Our target is ribosomal-protein-alanine N-acetyltransferase from Alteromonadaceae.

Target sequence: MHMTELTTERLRLRPFRTDDAGALNRINSRSEVMRYIGKPVETIRNTEDYLRESVLADYSKYGFGRHAVIEQHSGELIGFCGLKYLPDLDEVDIGYRLHPDYWGLGYATEAGQATMKFGREKLGLSRIIGIAMDENTASIEVLKKLGLKPDGRVNHLGTECARFLWQA

Starting minibinder: VTADLPEAGNADELIAIVEEQIAAARKLKSSESTERLIDTLEGLKIRAKFSRSSPEAVRRGQAFLRDLLEAFLAEQAR

Modelled complex:
Amino acid sequence: MHMTELTTERLRLRPFRTDDAGALNRINSRSEVMRYIGKPVETIRNTEDYLRESVLADYSKYGFGRHAVIEQHSGELIGFCGLKYLPDLDEVDIGYRLHPDYWGLGYATEAGQATMKFGREKLGLSRIIGIAMDENTASIEVLKKLGLKPDGRVNHLGTECARFLWQA
Amino acid sequence: VTADLPEAGNADELIAIVEEQIAAARKLKSSESTERLIDTLEGLKIRAKFSRSSPEAVRRGQAFLRDLLEAFLAEQAR
């Protein structure tokens, strides 16, 4: 399955490759990035395995997944953004994670808007959720800017989260 | 497991066909190839479920299903 590349004003969202592991590992080893997420990635090899076994596997299985977010001016991989099927909730989720140096610049919203458009227009999705712990107010603000509205609470893999919903 | 499939006119019909193929594949001898087939079929079911409003997505899913099953059967025939 060929994954679609997306372009925005400042960003390029492209499929991950296994050789992105170093750049992604640098982001995922930041404590402020992982605050509301369970485990840190130990090594570049573990990140490489995650890319192969989870991220790239999703592309083949579902035809969608997390995109690498590239800042066009620098060419730097600054994080990820994309859609993911969450089996425990039986929902398609939008998620994003950026290196702290790129927080507060509107990049998560910009990447998320392109991702929402891709889900609606190319995939034909009629609903997309977002989830976040209540304390993760930055993520919640991005979800609201993407047009998702509060829609109750869910337990995702043992963690209580606020749920947000966009529905066609 | 067969590549000789009825036409699906919508997502629900495609999902039903895929579920039948999953059930058939589960009756085969367990192998890496059979497990990959089942995993891929489960993914196609999910794609169809979430793209009901797109006739184009249904058509692409049906073509993908046929190609997947033909490739699997050719591999088994070695």
């Amino acid at each position: 399955m060929h994954m679609t590349e997306l372009t925005t004003e400042r960003l390029r969202l492209r499929p991950f490759r296994t050789d992105d592991a170093g750049a992604l590992n640098r982001i995922n080893s930041r404590s402020e990035v992982m605050r509301y997420i369970g485990k840190p990635v130990e090594t570049i090899r573990n990140t490489e395995d995650y890319l192969r076994e989870s991220v790239l596997a999703d592309y083949s299985k579902y035809g969608f997944g997390r995109h690498a977010v590239i800042e066009q001016h620098s060419g730097e991989l600054i994080g990820f953004c994309g859609l993911k099927y969450l089996p425990d909730l039986d929902e398609v989720d939008i998620g994003y994670r950026l290196h702290p140096d790129y927080w507060g610049l509107g990049y998560a919203t910009e990447a998320g808007q392109a991702t929402m458009k891709f889900g609606r227009e190319k995939l034909g999705l009629s609903r997309i959720i977002g989830i976040a712990m209540d304390e993760n107010t930055a993520s919640i603000e991005v979800l609201k800017k993407l047009g998702l509205k509060p829609d109750g609470r869910v337990n995702h893999l043992g963690t209580e989260c606020a749920r947000f919903l966009w529905q066609a | 497991v067969t590549a000789d499939l009825p036409e699906a006119g919508n997502a629900d019909e495609l999902i039903a066909i895929v579920e039948e193929q999953i059930a058939a594949a589960r009756k085969l001898k367990s192998s890496e190839s059979t497990e990959r087939l089942i995993d891929t079929l489960e993914g196609l079911k999910i794609r169809a479920k979430f793209s009901r409003s797109s006739p184009e997505a249904v058509r692409r899913g049906q073509a993908f299903l046929r190609d997947l099953l033909e490739a699997f059967l050719a591999e088994q025939a070695r």

Every structure and binding outcome here is a computed prediction, with no measurement behind it.

## Mutant F50Y/S51F

In the F50Y/S51F mutant, the binder's predicted hold on the target is far weaker. In the starting design, our reference, F50 on binder helix 2 lies against target Y85, E91, V92 and R127, while S51 in the following loop just grazes target L123 and G124. The mutant cannot be placed with confidence. The added hydroxyl or the new ring may crowd the site, but we can't tell which. We keep the reference.

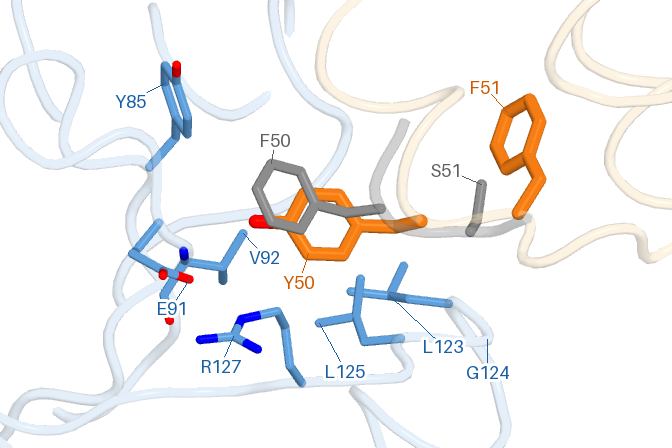
F50Y/S51F overlaid on the earlier pose, with old side chains in gray, new ones in orange, and target Y85, E91, V92, L123, G124, L125 and R127 in blue. Only one of the repeated predictions is pictured each time, with dashes for its possible hydrogen bonds; the text counts only contacts that most of the models share.

## Mutant L44E/F50I

In the L44E/F50I mutant, predicted recognition of the target is much poorer, and no reliable pose emerges. Binder position 50 trades its ring for a branched chain. L44, also on helix 2, only brushes target K61, so a charge there might disturb the binder's own packing. Either swap could be responsible, and we keep neither.

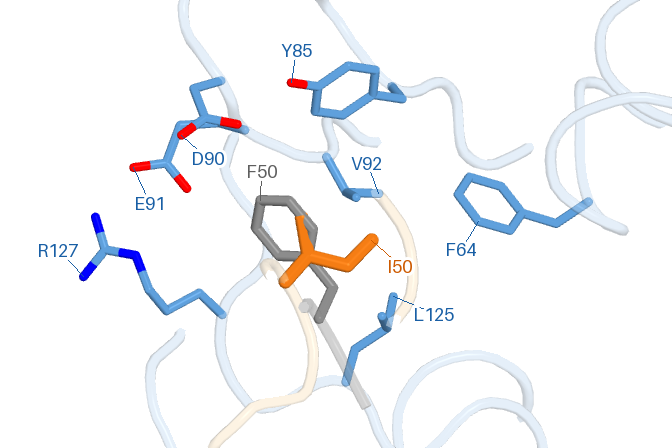
F50I with target F64, Y85, D90, E91, V92, L125 and R127.

## Mutant F50A

With F50A, the modelled hold of the binder on the target loosens sharply. Here we have a single swap to read. A methyl group cannot cover the surface that the ring meets across target Y85, E91, V92 and R127, and the binder has no dependable placement. I infer that the phenyl ring is an anchor. F50 stays.

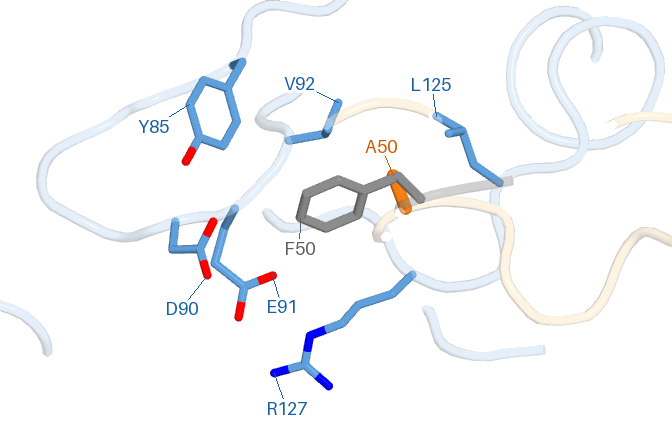
F50A with target Y85, D90, E91, V92, L125 and R127.

## Mutant E42P/G43D

E42P/G43D makes predicted binding far weaker. Both positions are on binder helix 2, where E42 skims target K61 and G43 skims target K61 and Y62. Proline tends to break helices, and aspartate adds bulk and charge where there was no side chain. Both are plausible causes, but without a trustworthy pose or separate swaps we can't choose. The reference stands.

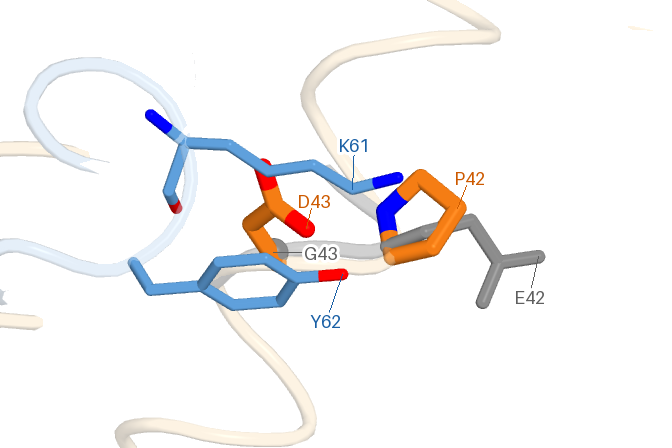
E42P/G43D overlaid on the earlier pose, with target K61 and Y62.

## Mutant E42L/L44S

In the E42L/L44S mutant, the binder's computed hold on the target is weaker. Both original residues touch target K61 only lightly, and the mutant's placement is uncertain, so the contacts don't explain the loss. We drop the pair.

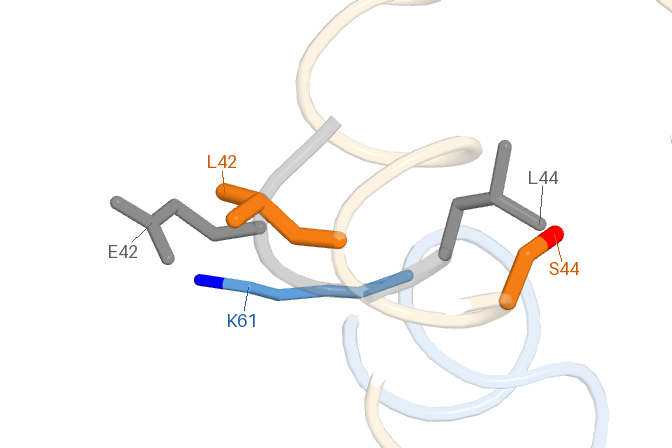
E42L/L44S with target K61.

## Mutant R47A

In the R47A mutant, recognition of the target is predicted to be poorer. R47 reaches from binder helix 2 to rest on target M1 and Y62. Alanine lacks that reach, and no convincing pose is found. Arginine's long chain and flat tip probably serve as packing surface here, and it stays in the reference.

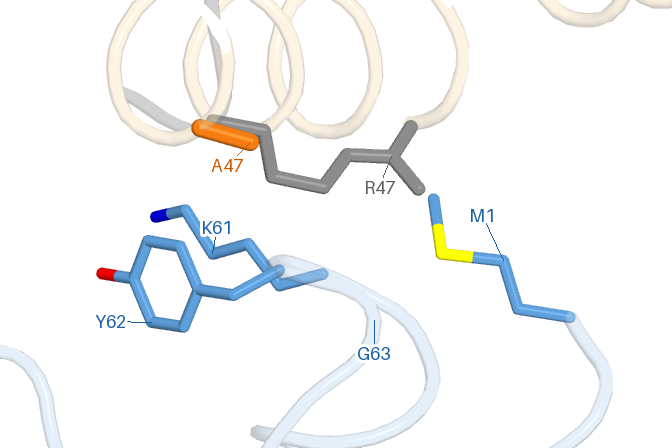
R47A with target M1, K61, Y62 and G63.

## Mutant D39N

With D39N, the binder's predicted hold on the target tightens. D39, on binder helix 2, lies against target K61 and forms a salt bridge with it. Asparagine keeps the packing and gives up the bridge, while binder R47 gains contact with target F64.

Why might losing a charge pair help? Exposed salt bridges often barely repay the cost of shedding water, so a neutral group of similar shape may suit this spot better. The D39N mutant becomes our reference.

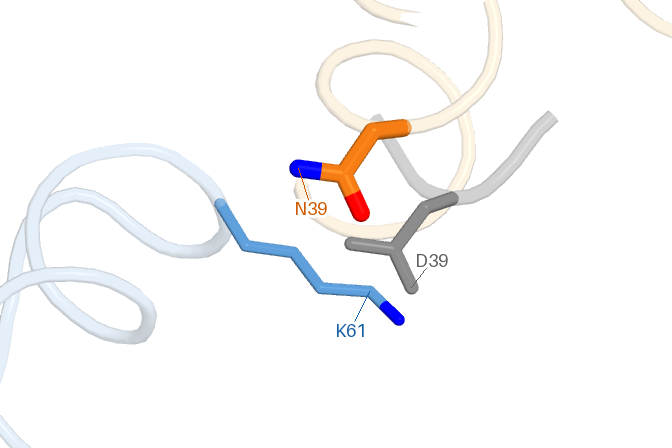
D39N with target K61.

## Mutant S51I/R60L

S51I/R60L makes predicted binding stronger. In the binder's loop, I51 grazes target L123, G124 and S126 much as serine does, though it no longer brushes L125. On binder helix 3, R60's hydrogen bond to the backbone of target K122 gives way to light leucine contacts along target E121 to G124.

Elsewhere, binder T40 and R52 gain hydrogen bonds to the backbones of target S60 and R120, respectively, and binder F50 now meets target D90. The nonpolar pair may let the whole binder seat better, although we can't credit either swap alone. Both join the reference.

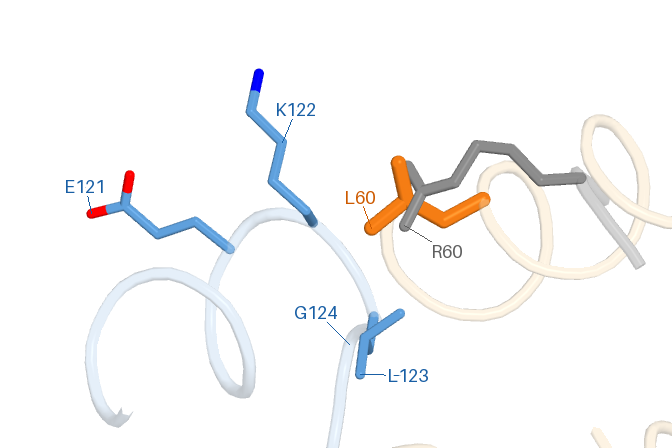
R60L with target E121, K122, L123 and G124.

## Mutant F50I

In the F50I mutant, the binder's modelled hold on the target is far weaker. In the reference, F50 nestles against target Y85, D90, E91, V92 and R127, and its backbone hydrogen-bonds with target S126. Isoleucine leaves no reliable pose, this time with no second swap to blame. Being hydrophobic is apparently not enough, and the site seems to need the broad, flat ring. We keep F50.

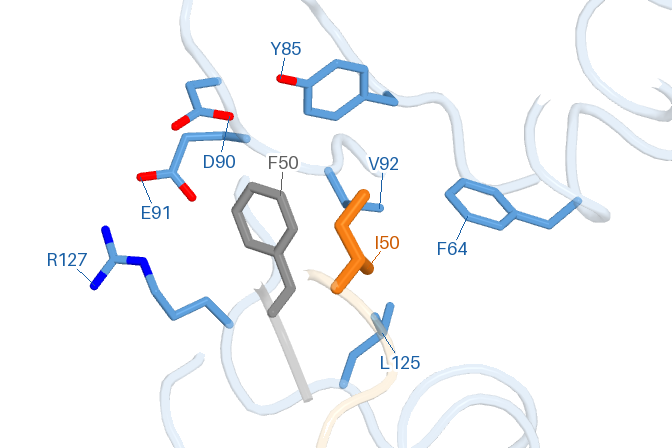
F50I with target F64, Y85, D90, E91, V92, L125 and R127.

## Mutant K49M

In the K49M mutant, computed recognition of the target is much poorer. K49, on binder helix 2, forms a salt bridge with target D90. Methionine offers similar length without the charge, and the binder can no longer be placed reliably. Compare that with position 39, where the bridge is dispensable. This one, right beside the anchoring ring, appears to matter, and K49 stays.

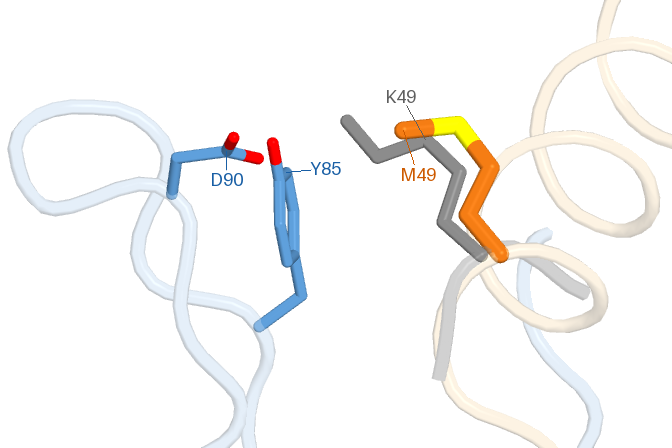
K49M with target Y85 and D90.

## Mutant T40S

With T40S, the hold of the binder on the target is predicted to tighten. At this helix 2 position, both threonine and serine hydrogen-bond to the backbone of target S60. Perhaps losing the methyl eases the fit or steadies the helix, but the contacts themselves don't explain the gain. We carry T40S into the reference.

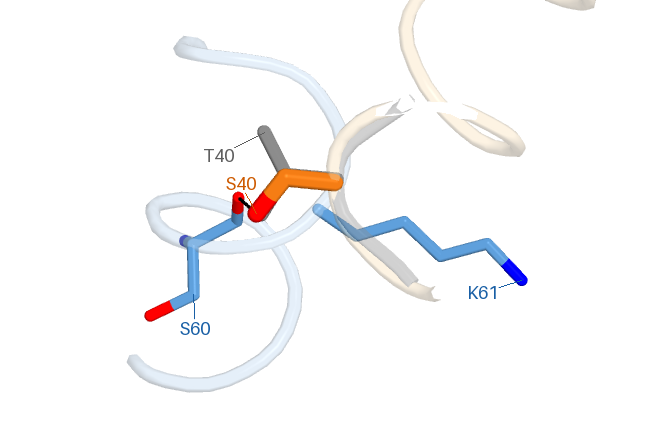
T40S with target S60 and K61.

## Mutant A3T/F64Y

A3T/F64Y makes modelled binding stronger. Position 3, in a loop near the binder's N-terminus, has no lasting target contact before or after. On helix 3, binder F64 rests on target M1 and G63, whereas tyrosine retains only G63. A hydroxyl might suit a partly exposed position, but no new contact accounts for the gain, and neither swap is tested alone. Both enter the reference.

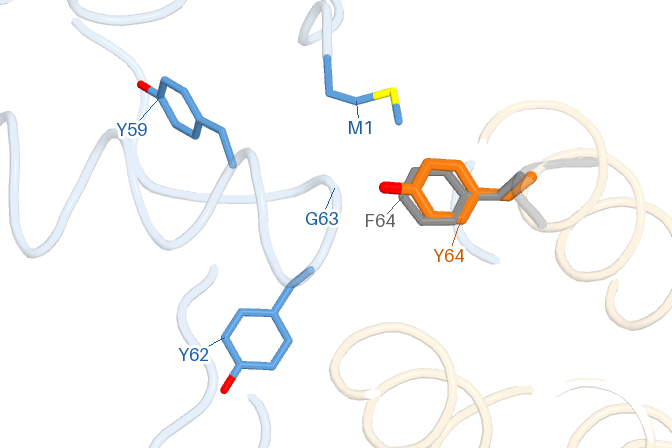
Binder swap F64Y with target M1, Y59, Y62 and G63.

## Mutant I46T

In the I46T mutant, the binder's predicted hold on the target is about the same. I46, on binder helix 2, sits against target Y62 and Y85, and threonine keeps both contacts. Both side chains branch at the beta carbon, so shape may count for more here than being wholly nonpolar. With no clear gain, the reference keeps I46.

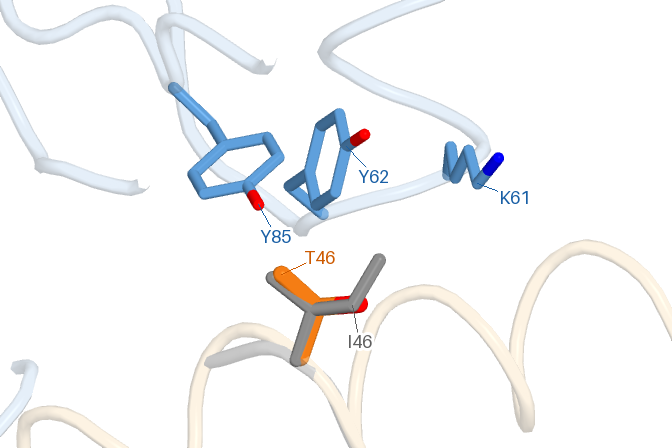
I46T with target K61, Y62 and Y85.

## Mutant L44I/R52Y

In the L44I/R52Y mutant, predicted recognition of the target is far poorer. Binder position 44 brushes target K61 either way. In the binder's loop, however, R52 hydrogen-bonds to the backbones of target R120 and L125, pairs its own backbone with target G124, and lies against target G124, S126 and A168. Tyrosine sustains none of this.

The binder also shifts. Its N39 gains a hydrogen bond to target K61, and its R47 bonds to the backbones of target S60 and K61. Meanwhile, binder S40, R47 and F50 lose their contacts with target S60, F64 and D90, respectively. Losing arginine's hydrogen-bond donors is the likelier cause, though we can't exclude L44I. We keep neither swap.

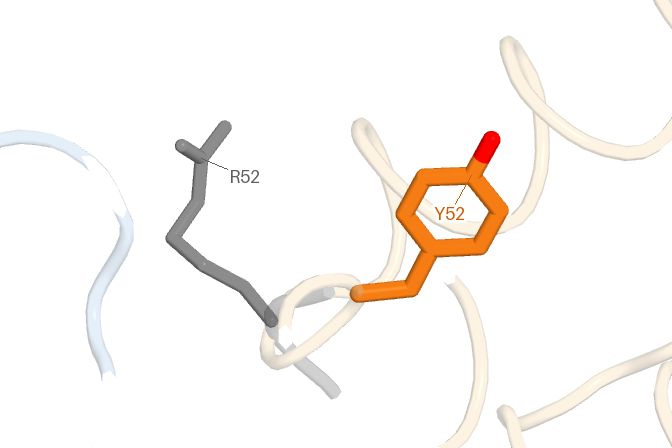
R52Y, with the earlier binder overlaid on the mutant's pose.

## Mutant T34V

With T34V, the binder's computed hold on the target is essentially unchanged. The swap replaces a hydroxyl with a methyl on binder helix 2. Neither residue makes a persistent target contact, which probably explains the indifference. The reference keeps T34.

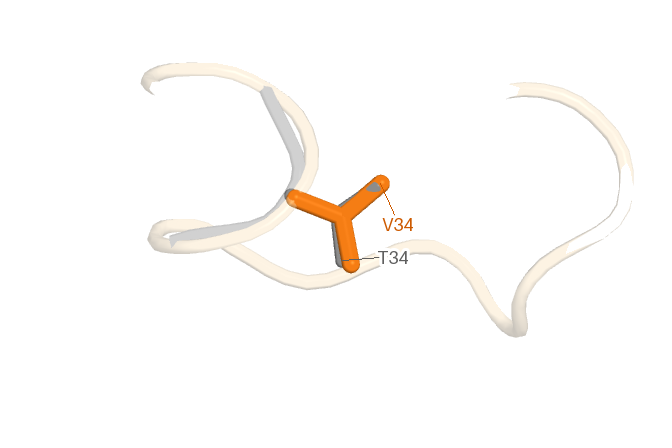
A close-up of T34V on the binder.

## The resulting design

Our best design carries A3T/D39N/T40S/S51I/R60L/F64Y. It is predicted to bind far better than the starting design, and its interface is modelled with confidence.

Final sequence: VTTDLPEAGNADELIAIVEEQIAAARKLKSSESTERLINSLEGLKIRAKFIRSSPEAVRLGQAYLRDLLEAFLAEQAR

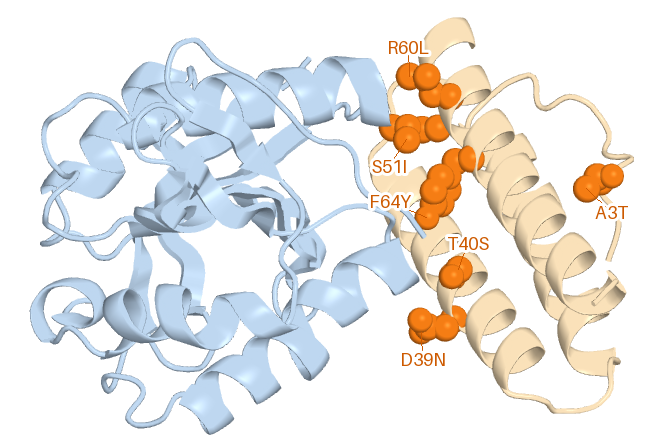
The whole final complex, with the target in pale blue, the binder in pale orange, and side chains that differ from the start as orange spheres.

So what does this target want? The predictions favor phenylalanine at binder position 50, spread across target Y85, D90, E91, V92 and R127, and a positive charge at 49 to meet target D90. They favor arginine at 47, which ends up against target F64 and bonded to the backbone of target Y62. They probably also favor arginine at 52, donating hydrogen bonds to the target backbone, though that evidence comes from a double swap.

Around this core, the predictions prefer neutral asparagine at binder position 39 and a small hydroxyl side chain at 40, and they accept isoleucine or threonine at 46. Nonpolar I51 and L60, which finish against target G124 and K122, are favored as a pair. Y64, against target G63, is supported only together with T3.

They argue against replacing the ring at binder position 50, neutralizing 49 or shortening 47. Less certainly, because the swaps come in pairs, they also discourage tyrosine at 52 and disturbing helix 2 at positions 42 to 44.